The binder covers a broad, mostly helical face of its target, with a greasy pocket near the middle and a rim where acidic, basic and polar side chains are exposed. The target is a DUF6388 family protein from Enterobacteriaceae, and the sequence shown may be only one of its domains.

Target sequence: MTIDDCFKTARELFVKNNAQLMNRIQHEAIMHAQNVGLSEEQFCELETNKHFAQYLTKHSDDPTVSVIRLMAPDNTTRKELLLGYYRTVSQHLGISVESYFAMNSISISDL

The binder is a minibinder, a single chain of 70 residues folded into three helices.

Starting binder sequence: VGEDILEAIYDYMVKKLKKAIKESKDLAKAKAKLLPDLRFFLYASGASKEQIDSVVKKFLKKFDEEAAKN

Here is the predicted structure of the unmutated complex.
């Protein structure tokens, strides 16, 4: 299982479980998408992802961490996905993964 | 993915960036919390690895520029 698989499944469940929100976003897209230079479909996608992130951050400060924790099938897979993700983010920031852990109060035992 | 949605995500995240710099006591920590959000939106919108790397680089440079103004 990949991070891609986790994202797709979690996002599909969120959309399925939030039909009223999806309808509201559709109406907002009709009214506002053109004003921000997006198609209605692009507007809906972006607004859906904003709400999805808010939902996910109720479980963790990092929505990607929340997706992995919700969808990983076992502890071994969860730890592998989290470590791979943290290494990628740390590389983009130009710091060590250990510094990233310290900065965010992340313990290896909590993975 | 199209440039239109990449620009929309970037603009949205720059608004969050400016607010975080204004409110934060620790700029390194603020940067480290914003980057996951940017990556999340790019990834969820279907951006390629190359698009993510490019937008991330631009965003981190923008962060440093805005932080220098304060």
């Amino acid at each position: 299982m990949t991070i891609d698989d986790c994202f797709k499944t979690a996002r599909e469940l969120f959309v399925k479980n939030n039909a009223q929100l999806m309808n509201r976003i559709q109406h907002e897209a009709i009214m506002h998408a053109q004003n921000v230079g997006l198609s209605e479909e692009q507007f809906c996608e972006l607004e859906t992802n904003k709400h999805f992130a808010q939902y996910l951050t109720k479980h963790s400060d990092d929505p990607t961490v929340s997706v992995i924790r919700l969808m990983a099938p076992d502890n071994t897979t969860r730890k592998e996905l989290l470590l791979g993700y943290y290494r990628t983010v740390s590389q983009h920031l130009g710091i060590s993964v250990e510094s990233y852990f310290a900065m965010n109060s992340i313990s290896i035992s909590d993975l | 993915v199209g440039e239109d949605i990449l620009e929309a995500i970037y603009d949205y995240m720059v608004k969050k960036l400016k607010k975080a710099i204004k409110e934060s006591k620790d700029l390194a920590k603020a940067k480290a919390k914003l980057l996951p959000d940017l990556r999340f939106f790019l990834y969820a919108s279907g951006a390629s690895k190359e698009q993510i790397d490019s937008v991330v680089k631009k965003f981190l440079k923008k962060f440093d520029e805005e932080a220098a103004k304060n």

Helix 2 of the binder did most of the work. Its F40 filled the target pocket formed by F7, F52, A53, L56 and P63, and its Y43 lay beside the target's I3, D4 and F7. Its L35 sat against the target's H92 and L93. Helices 1 and 3 touched the edges. Each mutant below carried one mutation and was compared with the working design, meaning the best binder so far. The structures and the outcomes alike were computed by a structure prediction model, and no experiment has confirmed them.

### Mutant 1: D4->S

Residue 4 lies in helix 1 of the binder, at the edge of the interface. Its aspartate made only slight contact with the target's G37, L38 and Q42. Carrying D4->S, the binder was predicted to bind about as well as the working design, which was kept unchanged. The new serine formed a hydrogen bond to the target's Q42. Since one small polar side chain replaced another at an edge, little was probably at stake.

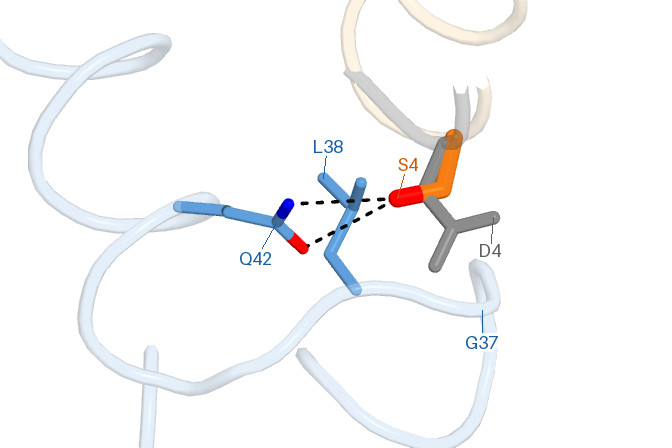
Close-up of D4->S near the target's G37, L38 and Q42, with the old side chain in gray, the new one in orange and the target's residues in blue. Here and below, any dashes link polar atoms that lie close in one sampled model; the text follows the consensus of the predictions, so the two can differ.

### Mutant 2: A44->K

A44, in helix 2 of the binder, rested against the target's N49. With A44->K, this binder was predicted to grip the target far worse, and the mutation was dropped. The lysine reached the target's F7 but came close to R11, also on the target. Two positive charges repel, and a long side chain is hard to fit where alanine sat, so both may have contributed.

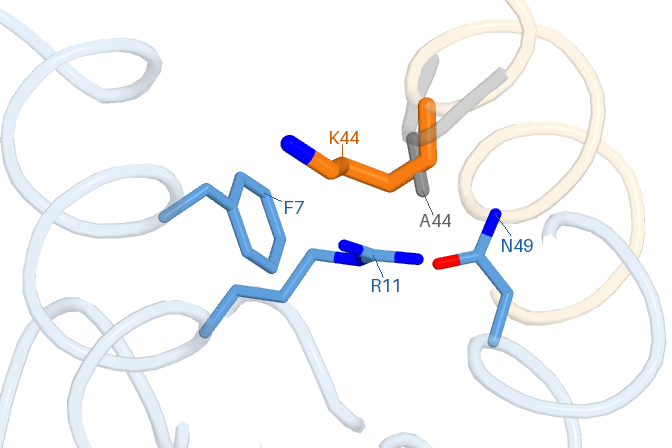
Close-up of A44->K with the target's F7, R11 and N49.

### Mutant 3: A44->P

The same alanine, still touching the target's N49, was next replaced by proline. Now, when it came to A44->P, predicted binding to the target got worse, and the working design stood. P44 touched the target's F7 instead of N49. Nearby, the binder's Y43 lost its hydrogen bond to the backbone of the target's D4, and F41 lost its contact with A53. Proline fits poorly inside a helix, so a local disturbance is a plausible cause.

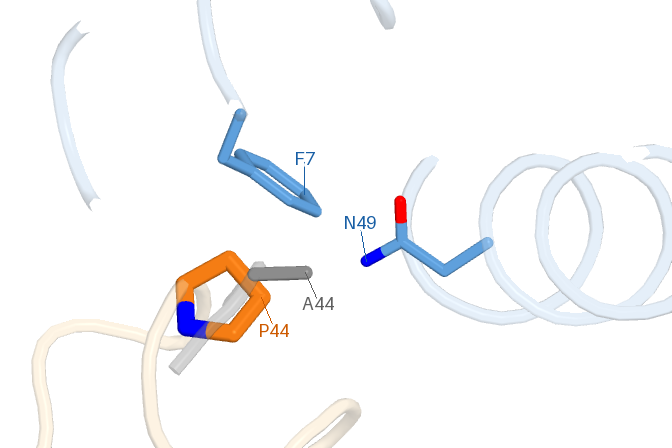
Close-up of A44->P with the target's F7 and N49.

### Mutant 4: D37->E

D37, in helix 2 of the binder, only grazed the target's P63. Applied to this binder, D37->E was predicted to be roughly neutral for binding, and it was not carried forward. E37 held no lasting contact with the target, and the neighboring P36 let go of the target's D62. The mutation kept the negative charge and added a little length, at a position that had contributed little contact to begin with.

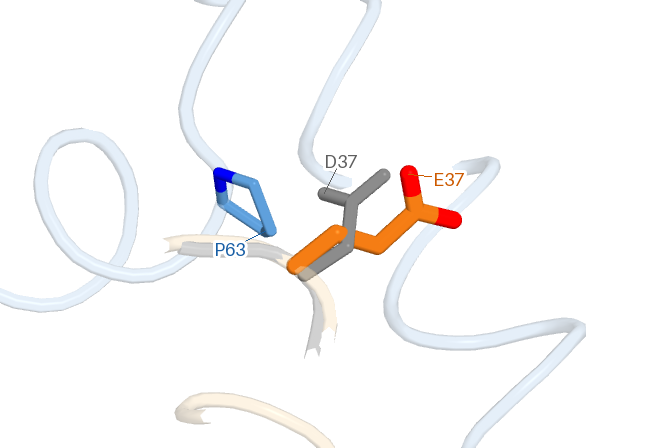
Close-up of D37->E with the target's P63.

### Mutant 5: D53->T

D53 sits in helix 3 of the binder, where it made a hydrogen bond to the target's H92. Judged against the working design, D53->T conferred almost no predicted change in binding, and the working design remained in place. T53 lost the hydrogen bond and kept only a light touch on H92. That bond was apparently worth little in the prediction.

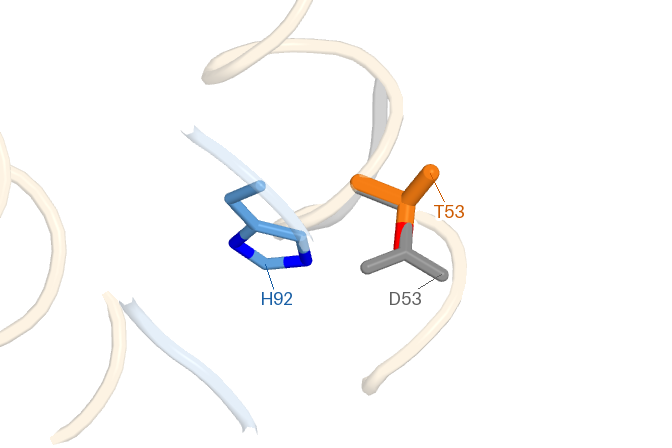
Close-up of D53->T with the target's H92.

### Mutant 6: F40->L

F40 is the binder side chain in the central pocket, against the target's F7, F52, A53, L56 and P63. All told, the F40->L variant was predicted to bind the target more weakly, so F40 was retained. L40 still met F7, F52, A53 and P63 but no longer L56. Leucine is greasy too, but it is smaller and has no aromatic ring, so it probably filled the pocket less well. Contacts also shifted elsewhere, including the loss of the hydrogen bond from the binder's R39 to the target's H92.

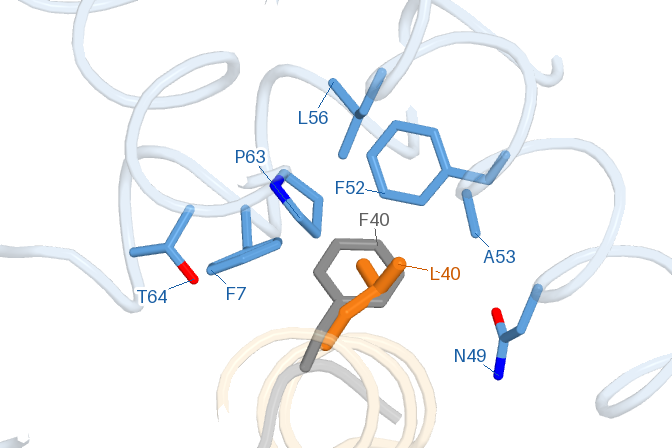
Close-up of F40->L in the pocket lined by the target's F7, F52, A53, L56 and P63.

### Mutant 7: L60->V

L60, in helix 3 of the binder, lightly brushed the target's H92 and L93. Carrying L60->V, the binder was predicted to bind much like the working design, which did not change. V60 kept a faint contact with H92 alone. Valine is a slightly smaller greasy residue, so the exchange was mild. A few contacts elsewhere came and went with no clear net effect.

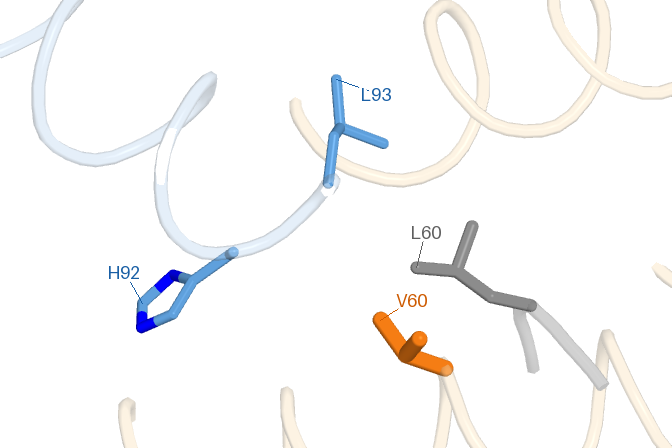
Close-up of L60->V with the target's H92 and L93.

### Mutant 8: D53->P

Position 53 of the binder came up again, with its aspartate hydrogen-bonded to the target's H92. With D53->P, this binder was predicted to grip the target about the same, and the mutation was set aside. P53 had no stable contact with the target, while the binder's L60 moved onto H92. As with threonine, losing the hydrogen bond cost little. The contacts do not explain why a proline was tolerated in this helix.

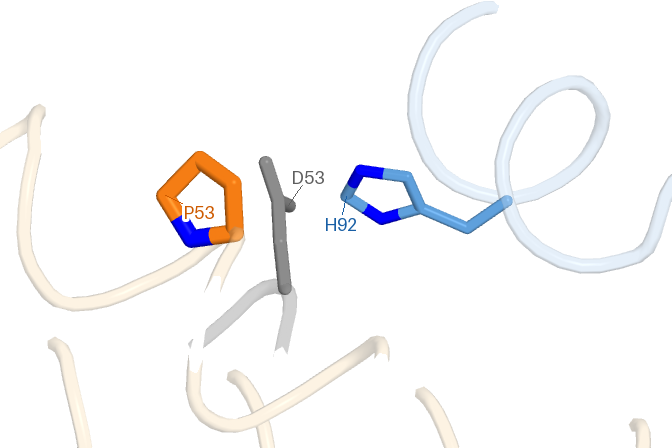
Close-up of D53->P with the target's H92.

### Mutant 9: F40->K

Here the pocket residue F40, surrounded by the target's F7, F52, A53, L56 and P63, became lysine. Now, when it came to F40->K, predicted binding got far worse, and the working design kept its phenylalanine. The model did not settle on a dependable placement of this binder, so its contacts cannot be read. A positive charge is poorly suited to a greasy pocket, which is the likely reason.

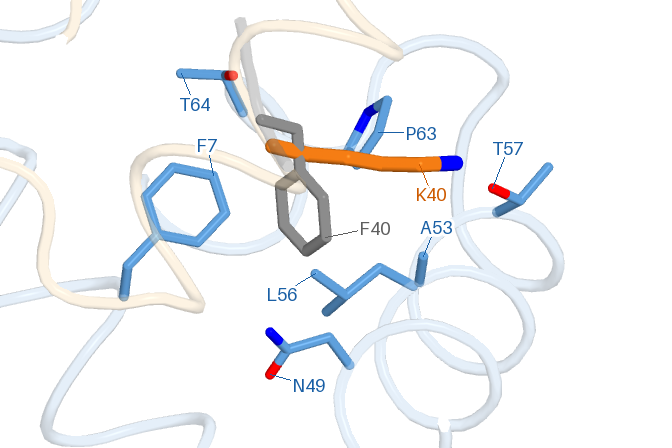
Close-up of F40->K beside the target's F7, A53, L56 and P63.

### Mutant 10: L35->R

L35, in helix 2 of the binder, packed against the target's H92 and L93. Applied to this binder, L35->R was predicted to be severely detrimental to binding the target, and it was rejected. Again the predicted placement was too uncertain for any contact to be trusted. Arginine is long and charged where leucine had been greasy, and that mismatch probably mattered.

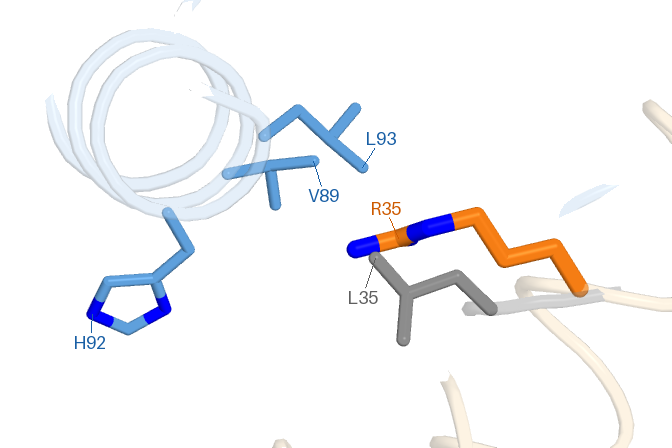
Close-up of L35->R with the target's V89, H92 and L93.

### Mutant 11: A28->D

A28, in helix 2 of the binder, lay at the margin and made slight contact with the target's M103. Judged against the working design, A28->D conferred little or no predicted change in binding, so nothing was carried forward. D28 touched M103 just as lightly. The new charge seems to have met nothing that strongly favored or opposed it.

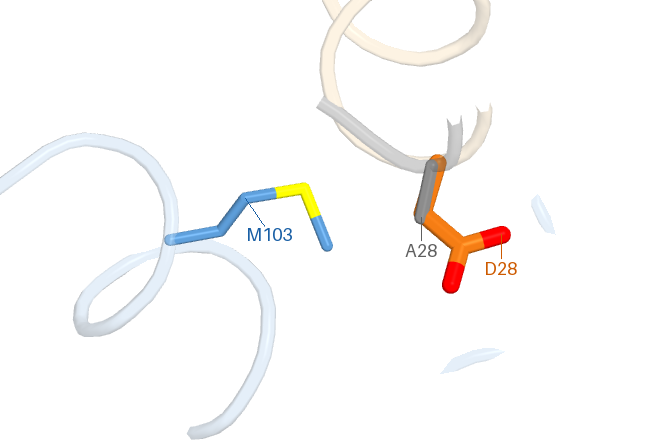
Close-up of A28->D with the target's M103.

### Mutant 12: F40->H

The pocket position was changed once more, from the phenylalanine touching the target's F7, F52, A53, L56 and P63 to histidine. All told, the F40->H variant was predicted to bind the target about equally well, and F40 stayed. H40 kept F52, A53 and P63, lost F7 and L56, and hydrogen-bonded to the backbone of the target's N49. Histidine is also aromatic, and that, with the new bond, may have offset the lost contacts.

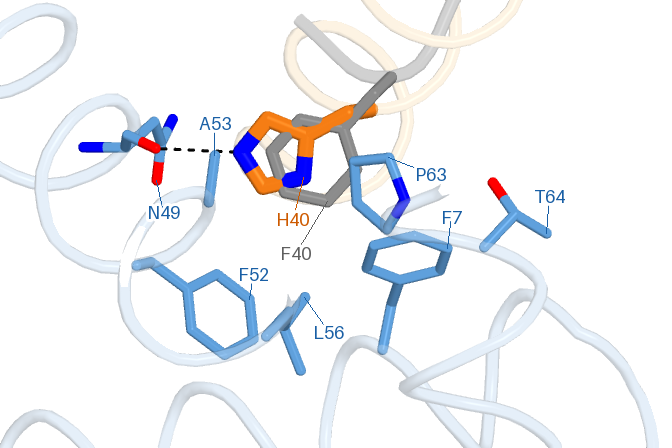
Close-up of F40->H with the target's F7, N49, F52, A53, L56 and P63.

### Mutant 13: P36->R

P36, in helix 2 of the binder, rested against the target's D62. Carrying P36->R, the binder was predicted to bind better than the working design, and it became the new working design. R36 formed a salt bridge with D62 and hydrogen bonds to the target's Y100 and N104. A positive side chain facing an acidic one is a natural match, and arginine is long enough to reach polar neighbors as well.

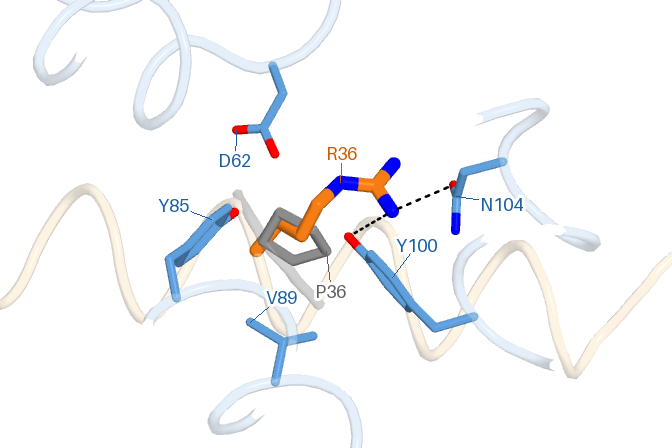
Close-up of P36->R with the target's D62, Y85, V89, Y100 and N104.

### Mutant 14: L60->S

With R36 now in place, the binder's L60 packed on the target's H92. With L60->S, this binder was predicted to grip the target about the same, and the working design was unchanged. S60 barely reached H92, while the binder's L35 and D53 both regained contact with that histidine. Those contacts may have made up for the lost greasy one.

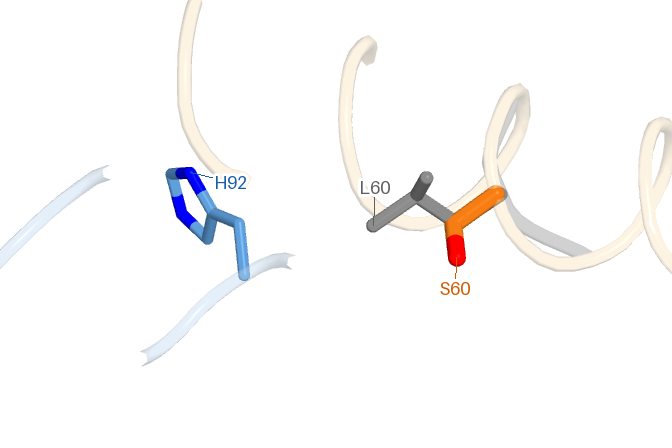
Close-up of L60->S with the target's H92.

### Mutant 15: Y12->L

Y12, in helix 1 of the binder, lay against the target's L46 and K50. Now, when it came to Y12->L, predicted binding stayed roughly where it was, and the tyrosine was kept. L12 only skimmed L46, and the binder's F41 also lost L46 and K50, although A8 picked up L46. The contacts, mostly losses, do not explain why the prediction held steady.

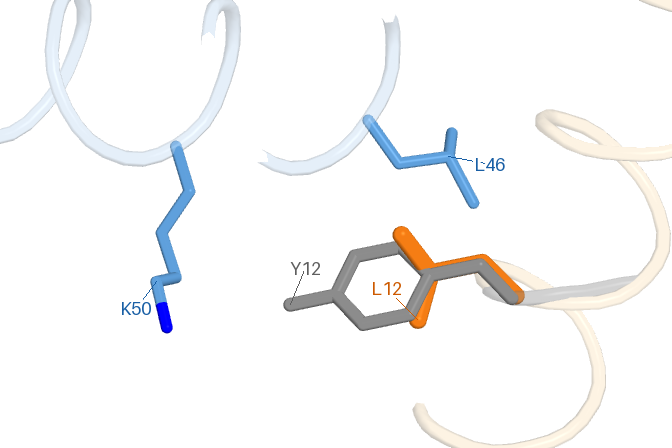
Close-up of Y12->L with the target's L46 and K50.

### Mutant 16: A8->M

A8, in helix 1 of the binder, touched the target's Q42. Applied to this binder, A8->M was predicted to be close to neutral for binding, and it was not adopted. M8 made no lasting contact with the target despite its greater size. A larger greasy side chain gains little if it finds no surface to cover.

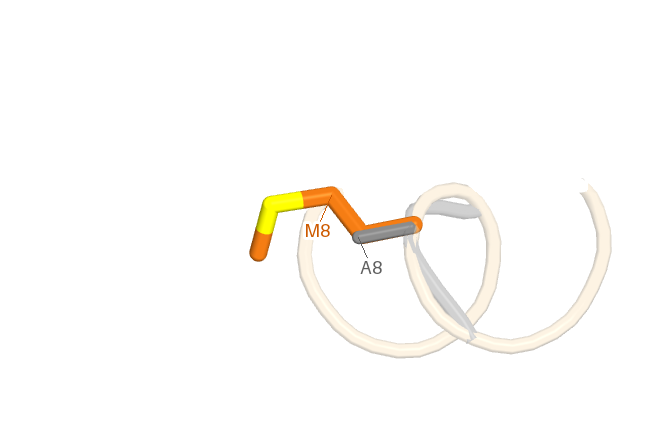
Close-up of A8->M, with the old binder laid onto the new pose and no target residue near enough to be drawn.

### Mutant 17: I5->T

I5, in helix 1 of the binder, packed on the target's E41, Q42 and E45. Judged against the working design, I5->T conferred no real predicted change in binding, and I5 remained. T5 kept only light contact with Q42 and E45. The surrounding target residues are polar or charged, so a greasy side chain may have had little advantage there.

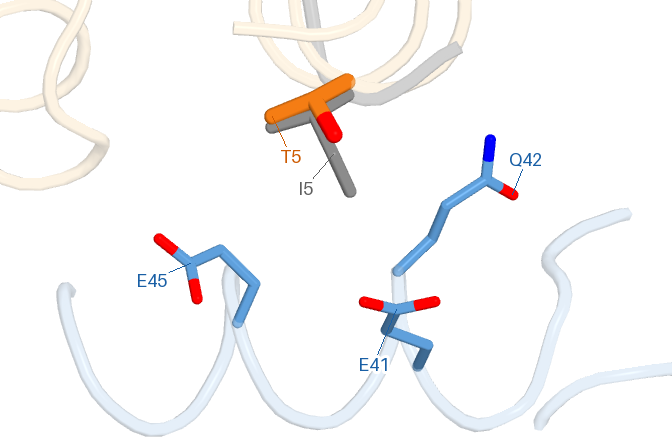
Close-up of I5->T with the target's E41, Q42 and E45.

### Mutant 18: F40->P

F40 still filled the pocket of F7, F52, A53, L56 and P63 on the target when proline took its place. All told, the F40->P variant was predicted to bind the target more weakly, and the phenylalanine was kept. P40 held on to F7 and P63 only. The binder's R36 gained contacts with the target's D61, but these evidently did not compensate. Proline is smaller and not aromatic, so a poorly filled pocket is the likely reason.

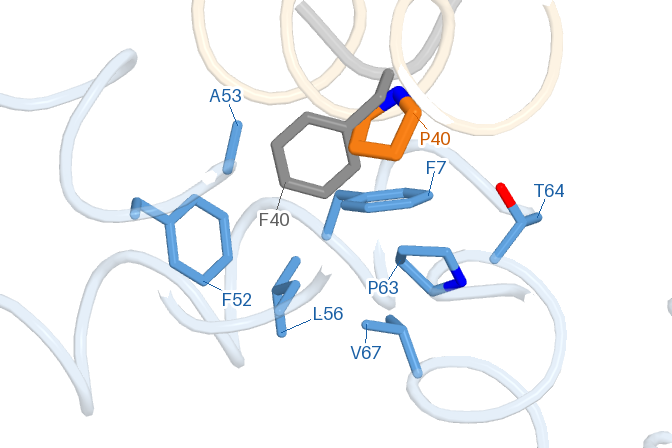
Close-up of F40->P with the target's F7, F52, A53, L56 and P63.

### Mutant 19: F41->N

F41, in helix 2 of the binder, packed on the target's L46, N49 and K50. Carrying F41->N, the binder was predicted to bind better than the working design, and it took over that role. N41 hydrogen-bonded to the target's N49 through both its side chain and its backbone, while the packing on L46 and K50 was gone. A polar side chain probably suits this polar patch better than a large greasy one.

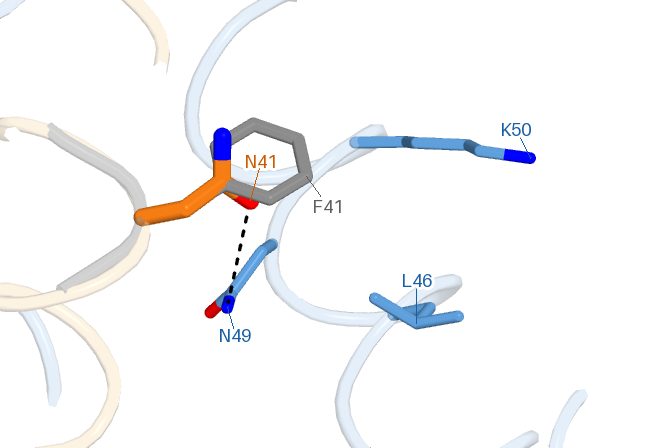
Close-up of F41->N with the target's L46, N49 and K50.

### The final design

The best binder overall was the one carrying both P36->R and F41->N, and it was predicted to bind far better than the starting design.

Final binder sequence: VGEDILEAIYDYMVKKLKKAIKESKDLAKAKAKLLRDLRFNLYASGASKEQIDSVVKKFLKKFDEEAAKN

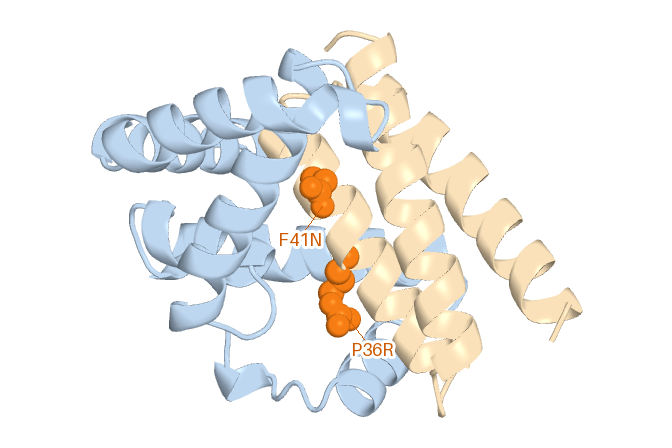
The whole final complex, with the target in pale blue, the binder in pale orange and the side chains that differ from the start as orange spheres.

### What this target wants from a binder

The predictions favor a binder whose second helix carries the interface. At position 40, the target's pocket of F7, F52, A53, L56 and P63 calls for an aromatic side chain. Phenylalanine served well and histidine about equally, while leucine and proline were worse and lysine far worse. Position 35, beside the target's H92 and L93, appears to need a greasy residue, since arginine was very damaging, though it was the only replacement tried.

Around the pocket, the needs change. Position 36 favors arginine, which can pair with the target's D62 and reach Y100 and N104. Position 41 favors asparagine, which bonds to the target's N49. Position 44 seems to want something small like alanine. Proline was worse there, and lysine, which came near the target's R11, was far worse.

The edges were forgiving. Single changes at positions 4, 5, 8, 12, 28, 37, 53 and 60 of the binder made little predicted difference, even where a contact was lost. Y43, which sits against the target's I3, D4 and F7, was never changed, so its importance remains untested. In short, the predictions favor an aromatic residue in the pocket, charge and polarity matched to the rim, and no bulk or positive charge near R11.